# Side-chain changes in a minibinder designed against a plum lipid-transfer protein

The target is non-specific lipid-transfer protein 1 from Prunus domestica.

Target sequence: ITCGQVSSNLAPCINYVKGGGAVPPACCNGIRNVNNLARTTADRRAACNCLKQLSGSIPGVNPNNAAALPGKCGVNVPYKISASTNCATVK

Starting binder sequence: SNHRFNRAAAKELAKLFDEFEAKYPSVPVNGFMFMAIFKVSEAKSKKEAKKEVEKILEDLKKKVTPEQAKDIEKLLEDFKKKVDKLN

All structures here are predicted, and every shift in binding is computed from them rather than measured.

1. With D18L, predicted affinity falls sharply. In binder helix 1, D18 lies against target T2 and hydrogen-bonds to it and to the backbone of target G4. Leucine is similar in size but its side chain cannot form these bonds, which may be why the variant has no reliable predicted placement. The starting sequence remains the working design.

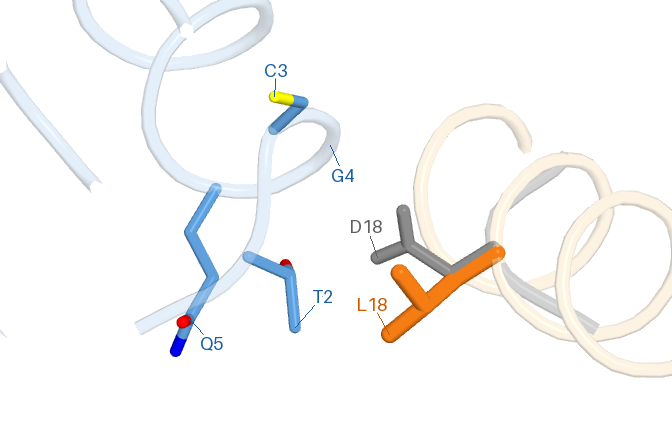
D18L laid onto the earlier design's pose, with the old side chain gray, the new one orange, and target T2, C3, G4 and Q5 blue. Dashes in these pictures mark polar contacts in a single prediction; the text counts only contacts that most of the models share.

2. D18T+I37N also lowers predicted affinity steeply and is discarded. Threonine shortens the side chain facing target T2 and removes its charge, while asparagine replaces a helix 2 isoleucine resting on target S7 and S8. The modelled complex is uncertain, and the two effects cannot be separated.

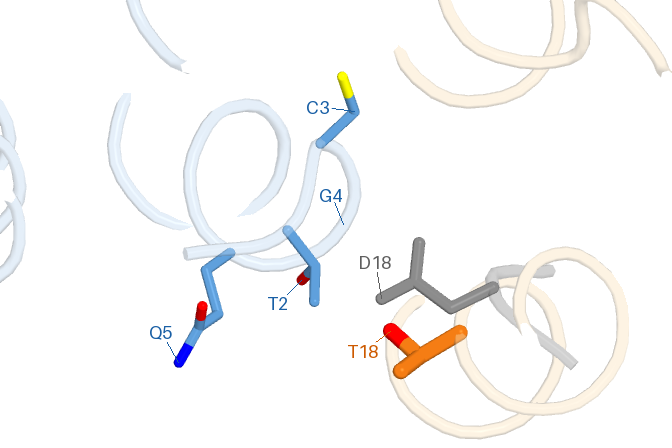
D18T beside target T2, C3, G4 and Q5.

3. S41Y raises predicted affinity and enters the working design. The serine in helix 2 only grazes target A11, whereas tyrosine reaches across A11, P12 and I14. Covering this nonpolar patch with a ring probably accounts for the gain. Elsewhere, binder F34 trades target I58 for C3 and Q53, and binder D18 loses its bond to target G4 in this model.

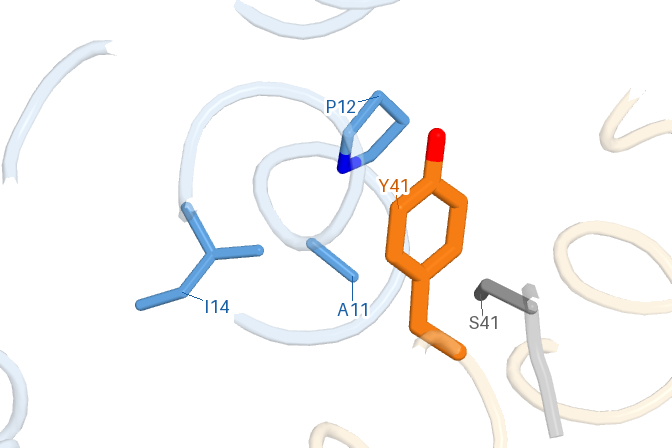
S41Y with target A11, P12 and I14.

4. Predicted affinity rises with E42Q, which is kept. The glutamate sits at the fringe of target I14, N15 and K18, and glutamine stays loosely near the first two. The change removes a negative charge, but these faint contacts do not explain the improvement.

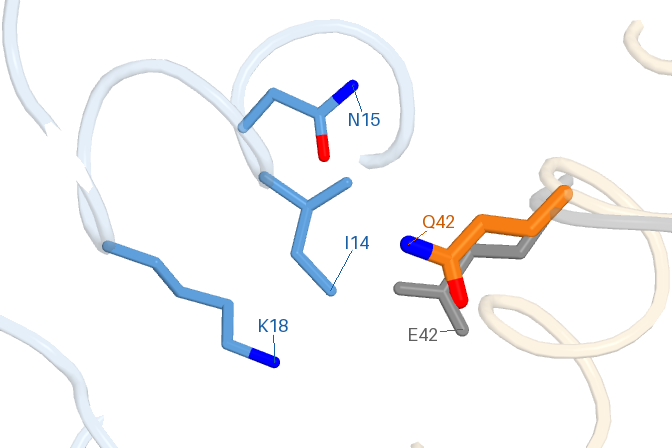
E42Q near target I14, N15 and K18.

5. M33N brings a large fall in predicted affinity, so methionine stays. Its flexible, nonpolar side chain lies over target C3 and G4, while the shorter, polar asparagine finds no lasting contact. Binder N30 also loses its packing against target C3, suggesting that M33 helps seat this end of helix 2.

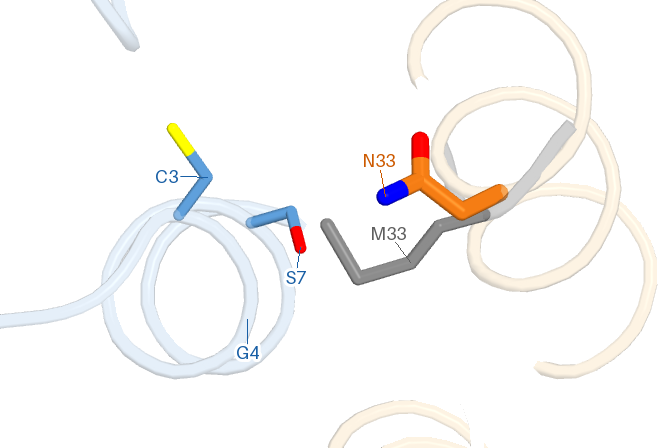
M33N with target C3, G4 and S7.

6. F34Q leaves predicted affinity about level and is not adopted. In the working design, the ring contacts target C3, S7, Q53, L54 and S57. Glutamine still rests against Q53 and L54 and hydrogen-bonds to both serines, which plausibly compensates for the lost aromatic packing.

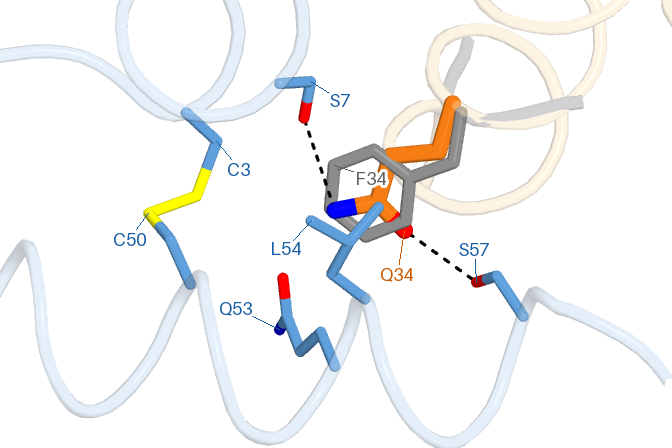
F34Q among target C3, S7, C50, Q53, L54 and S57.

7. After Y41E, predicted affinity falls. Tyrosine at this stage covers target A11 and P12, but glutamate reaches only A11. A charged group is probably a poorer partner for this nonpolar surface, and the working design keeps Y41.

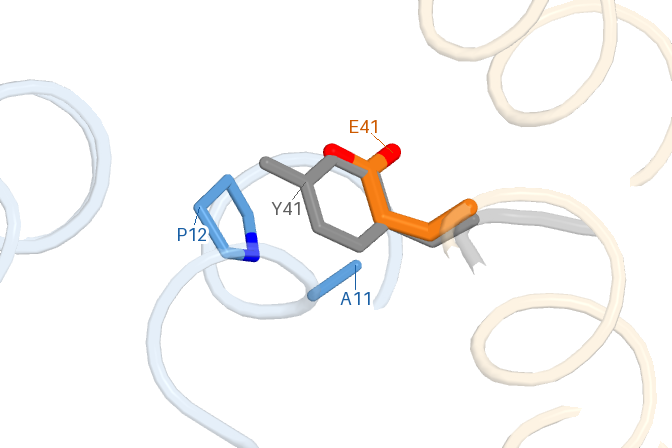
Y41E beside target A11 and P12.

8. A14H+M35R+Y41F sends predicted affinity far down and is set aside. The original residues touch target G4, P59 and the A11/P12 patch, respectively, and the variant cannot be placed with confidence. Crowding by histidine, the new charge on arginine or loss of the tyrosine hydroxyl could each contribute, but this step isolates none of them.

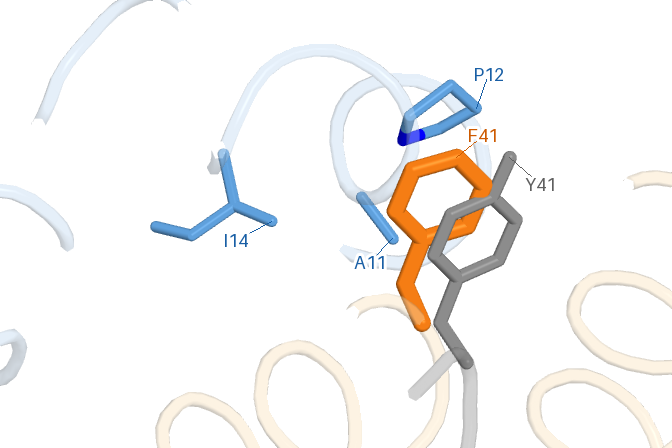
Y41F with target A11, P12 and I14.

9. F38A lifts predicted affinity and is carried forward. Phenylalanine contacts target A11, I14, L54 and I58, of which alanine retains only I14. Its neighbours adjust: binder N30, M33 and F34 gain packing on target Q53, S7 and L10, respectively, while F34 leaves target C3 and Q53 and Y41 leaves target A11. The smaller residue may let helix 2 settle more favorably.

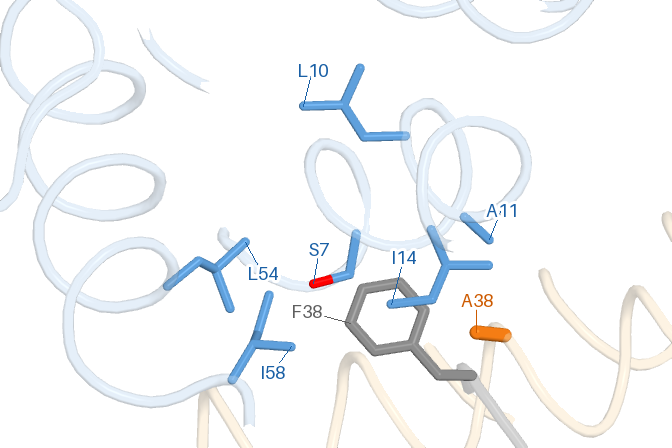
F38A among target S7, L10, A11, I14, L54 and I58.

10. Predicted affinity drops heavily with D18W, and aspartate is retained. In the working design, D18 hydrogen-bonds to both target T2 and the G4 backbone; the variant has no dependable binding geometry. A small carboxylate suits the exposed backbone NH groups at the start of a target helix, a role that bulky tryptophan is unlikely to fill.

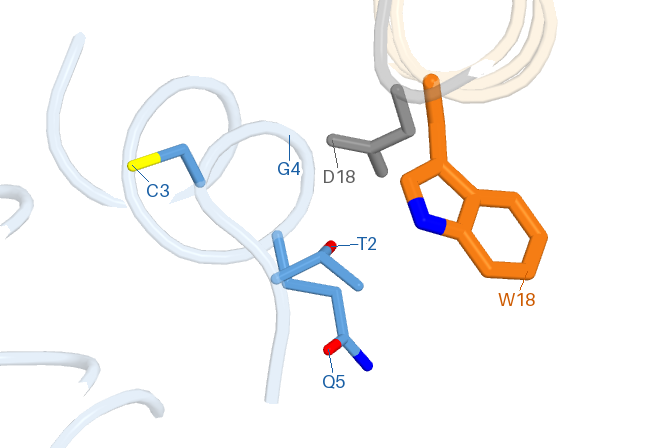
D18W beside target T2, C3, G4 and Q5.

11. With F5W+A14G, predicted affinity rises, and both changes join the working design. Binder position 5 has no persistent target contact before or after. At position 14, alanine rests on target G4, while glycine only brushes it. Removing the methyl group might ease a close approach, but neither change can be credited alone.

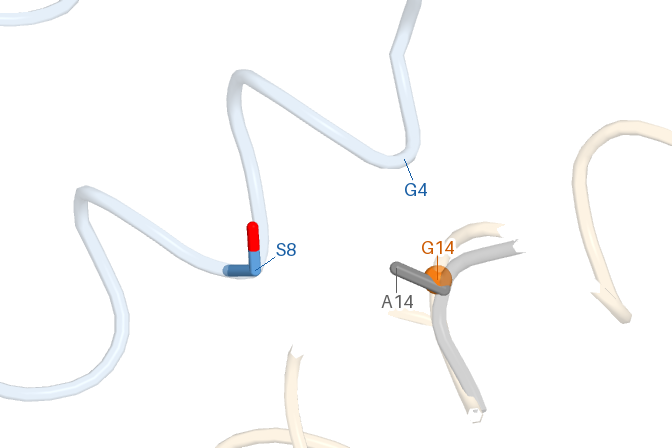
A14G near target G4 and S8.

12. N6T+A8G+K50I increases predicted affinity, and all three are kept. These positions, in binder helices 1 and 3, make no sustained contact with the target in either version, so the effect is presumably indirect. Binder I37 gains target A11, and Y41 gains a hydrogen bond to the target S8 backbone. Meanwhile, binder N30 and M35 lose packing on target Q53 and P59, and Q42 loses a hydrogen bond to target N15. Which change matters is unresolved.

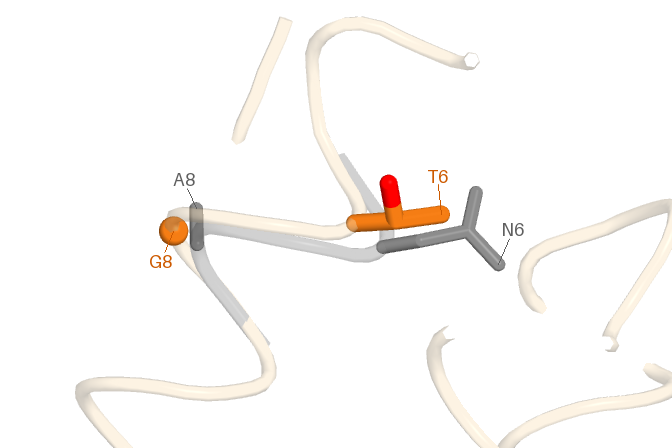
N6T+A8G, with no target residue close enough to be drawn.

13. D18E+M33F+A38M produces a steep fall in predicted affinity and is dropped. All three enlarge interface side chains: D18 bonds to target T2 and G4, M33 covers target C3, G4 and S7, and A38 meets target I14. The extra bulk may spoil a close fit, but no trustworthy complex is predicted and the individual effects are unknown.

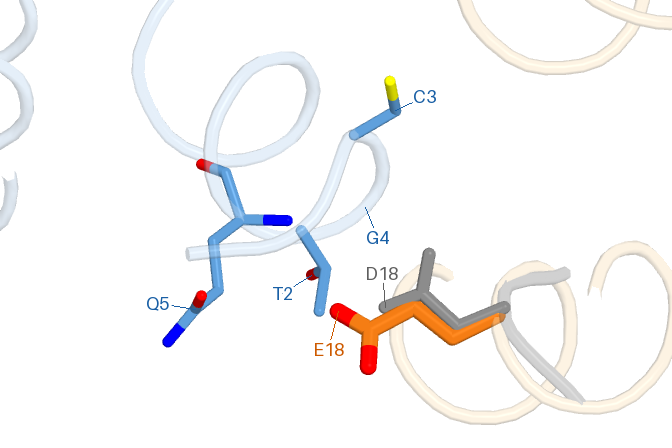
D18E laid onto the earlier design's pose, with target T2, C3, G4 and Q5.

14. G14P cuts predicted affinity sharply, so glycine remains. Proline makes fuller contact with target G4, and binder Q42 regains its bond to target N15, yet binder D18 loses its hold on target T2 and G4. Proline lacks the backbone NH that a regular helix needs and probably distorts helix 1, displacing D18 a turn away.

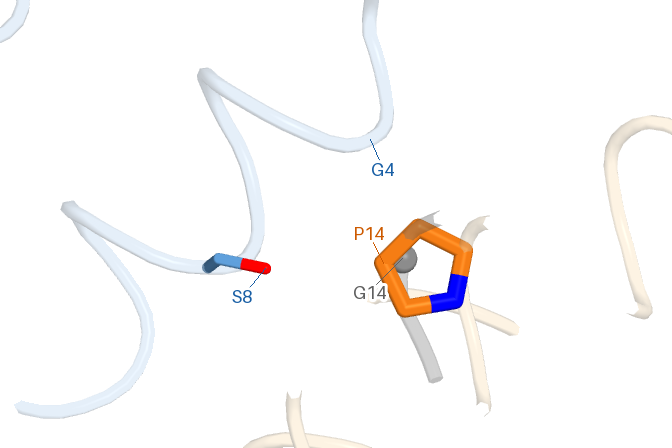
G14P near target G4 and S8.

15. For M33Y, predicted affinity falls by a wide margin, and the working design is unchanged. Methionine spans target C3, G4 and S7, whereas tyrosine holds no stable contact, and binder N30 again comes away from target C3. Since both a short amide and a large ring fare badly, the site appears to favor methionine's slender, nonpolar shape.

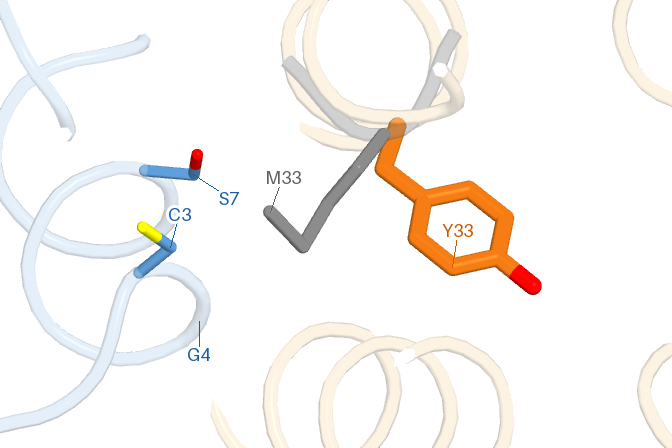
M33Y with target C3, G4 and S7.

16. A38I lowers predicted affinity and is not kept. Isoleucine adds target A11 and I58 to alanine's contact with I14, and binder F34, M35 and Q42 pick up target Q53, I58 and I14, respectively. However, F34 loses target L10 and A11, and M33 loses target S7. As step 9 suggests, bulk here seems to draw neighbouring residues out of better positions.

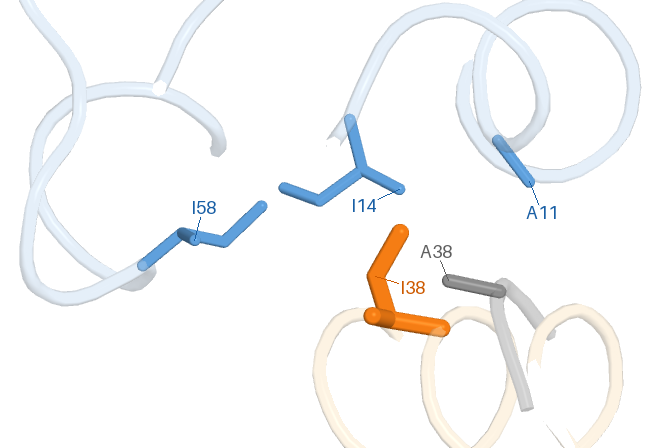
A38I beside target A11, I14 and I58.

17. Predicted affinity falls greatly with F34A, so phenylalanine is retained. The ring fills a largely nonpolar site formed by target S7, L10, A11, I14, L54 and I58, where alanine reaches only I58. Binder M33 and I37 lose some packing, and Y41 loses its bond to target S8. New contacts by binder N30 and Q42 apparently cannot offset the vacated space.

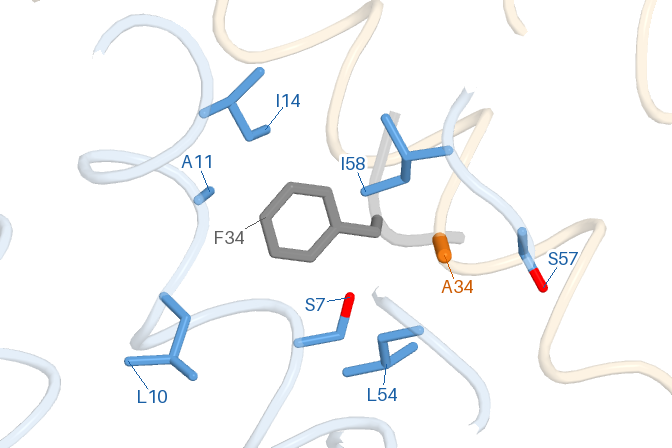
F34A among target S7, L10, A11, I14, L54, S57 and I58.

The best design is the one reached in step 12. It carries F5W+N6T+A8G+A14G+F38A+S41Y+E42Q+K50I, its interface is confidently modelled, and its predicted affinity is far above that of the starting binder.

Final binder sequence: SNHRWTRGAAKELGKLFDEFEAKYPSVPVNGFMFMAIAKVYQAKSKKEAIKEVEKILEDLKKKVTPEQAKDIEKLLEDFKKKVDKLN

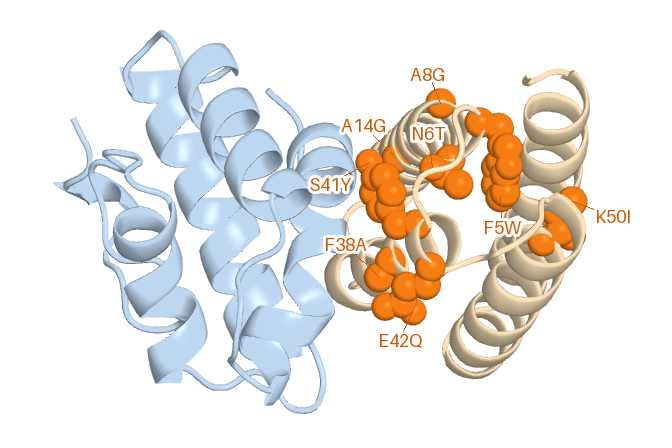
The final complex, with the target pale blue, the binder pale orange, and side chains that differ from the start as orange spheres.

The predictions favor a binder with a polar anchor on helix 1 and a mostly nonpolar face on helix 2. The anchor is an aspartate at position 18, hydrogen-bonded to target T2 and the G4 backbone. On helix 2, they favor methionine at 33 over target C3, G4 and S7, and a side chain at 34 large enough to reach between the target helices bearing S7 and L54. Phenylalanine serves there, and hydrogen-bonding glutamine does about as well in an earlier design. Tyrosine at 41 covers target A11 and P12, alanine is preferred at 38, and glutamine is preferred to glutamate at 42. Binder N30 and I37 complete the interface, though neither is tested alone.

The predictions disfavor replacing D18 or M33, shrinking 34 to alanine, adding bulk at 38, and placing glutamate at 41 or proline at 14. Extra contact at one position is not expected to help when it pulls the main interface residues out of place.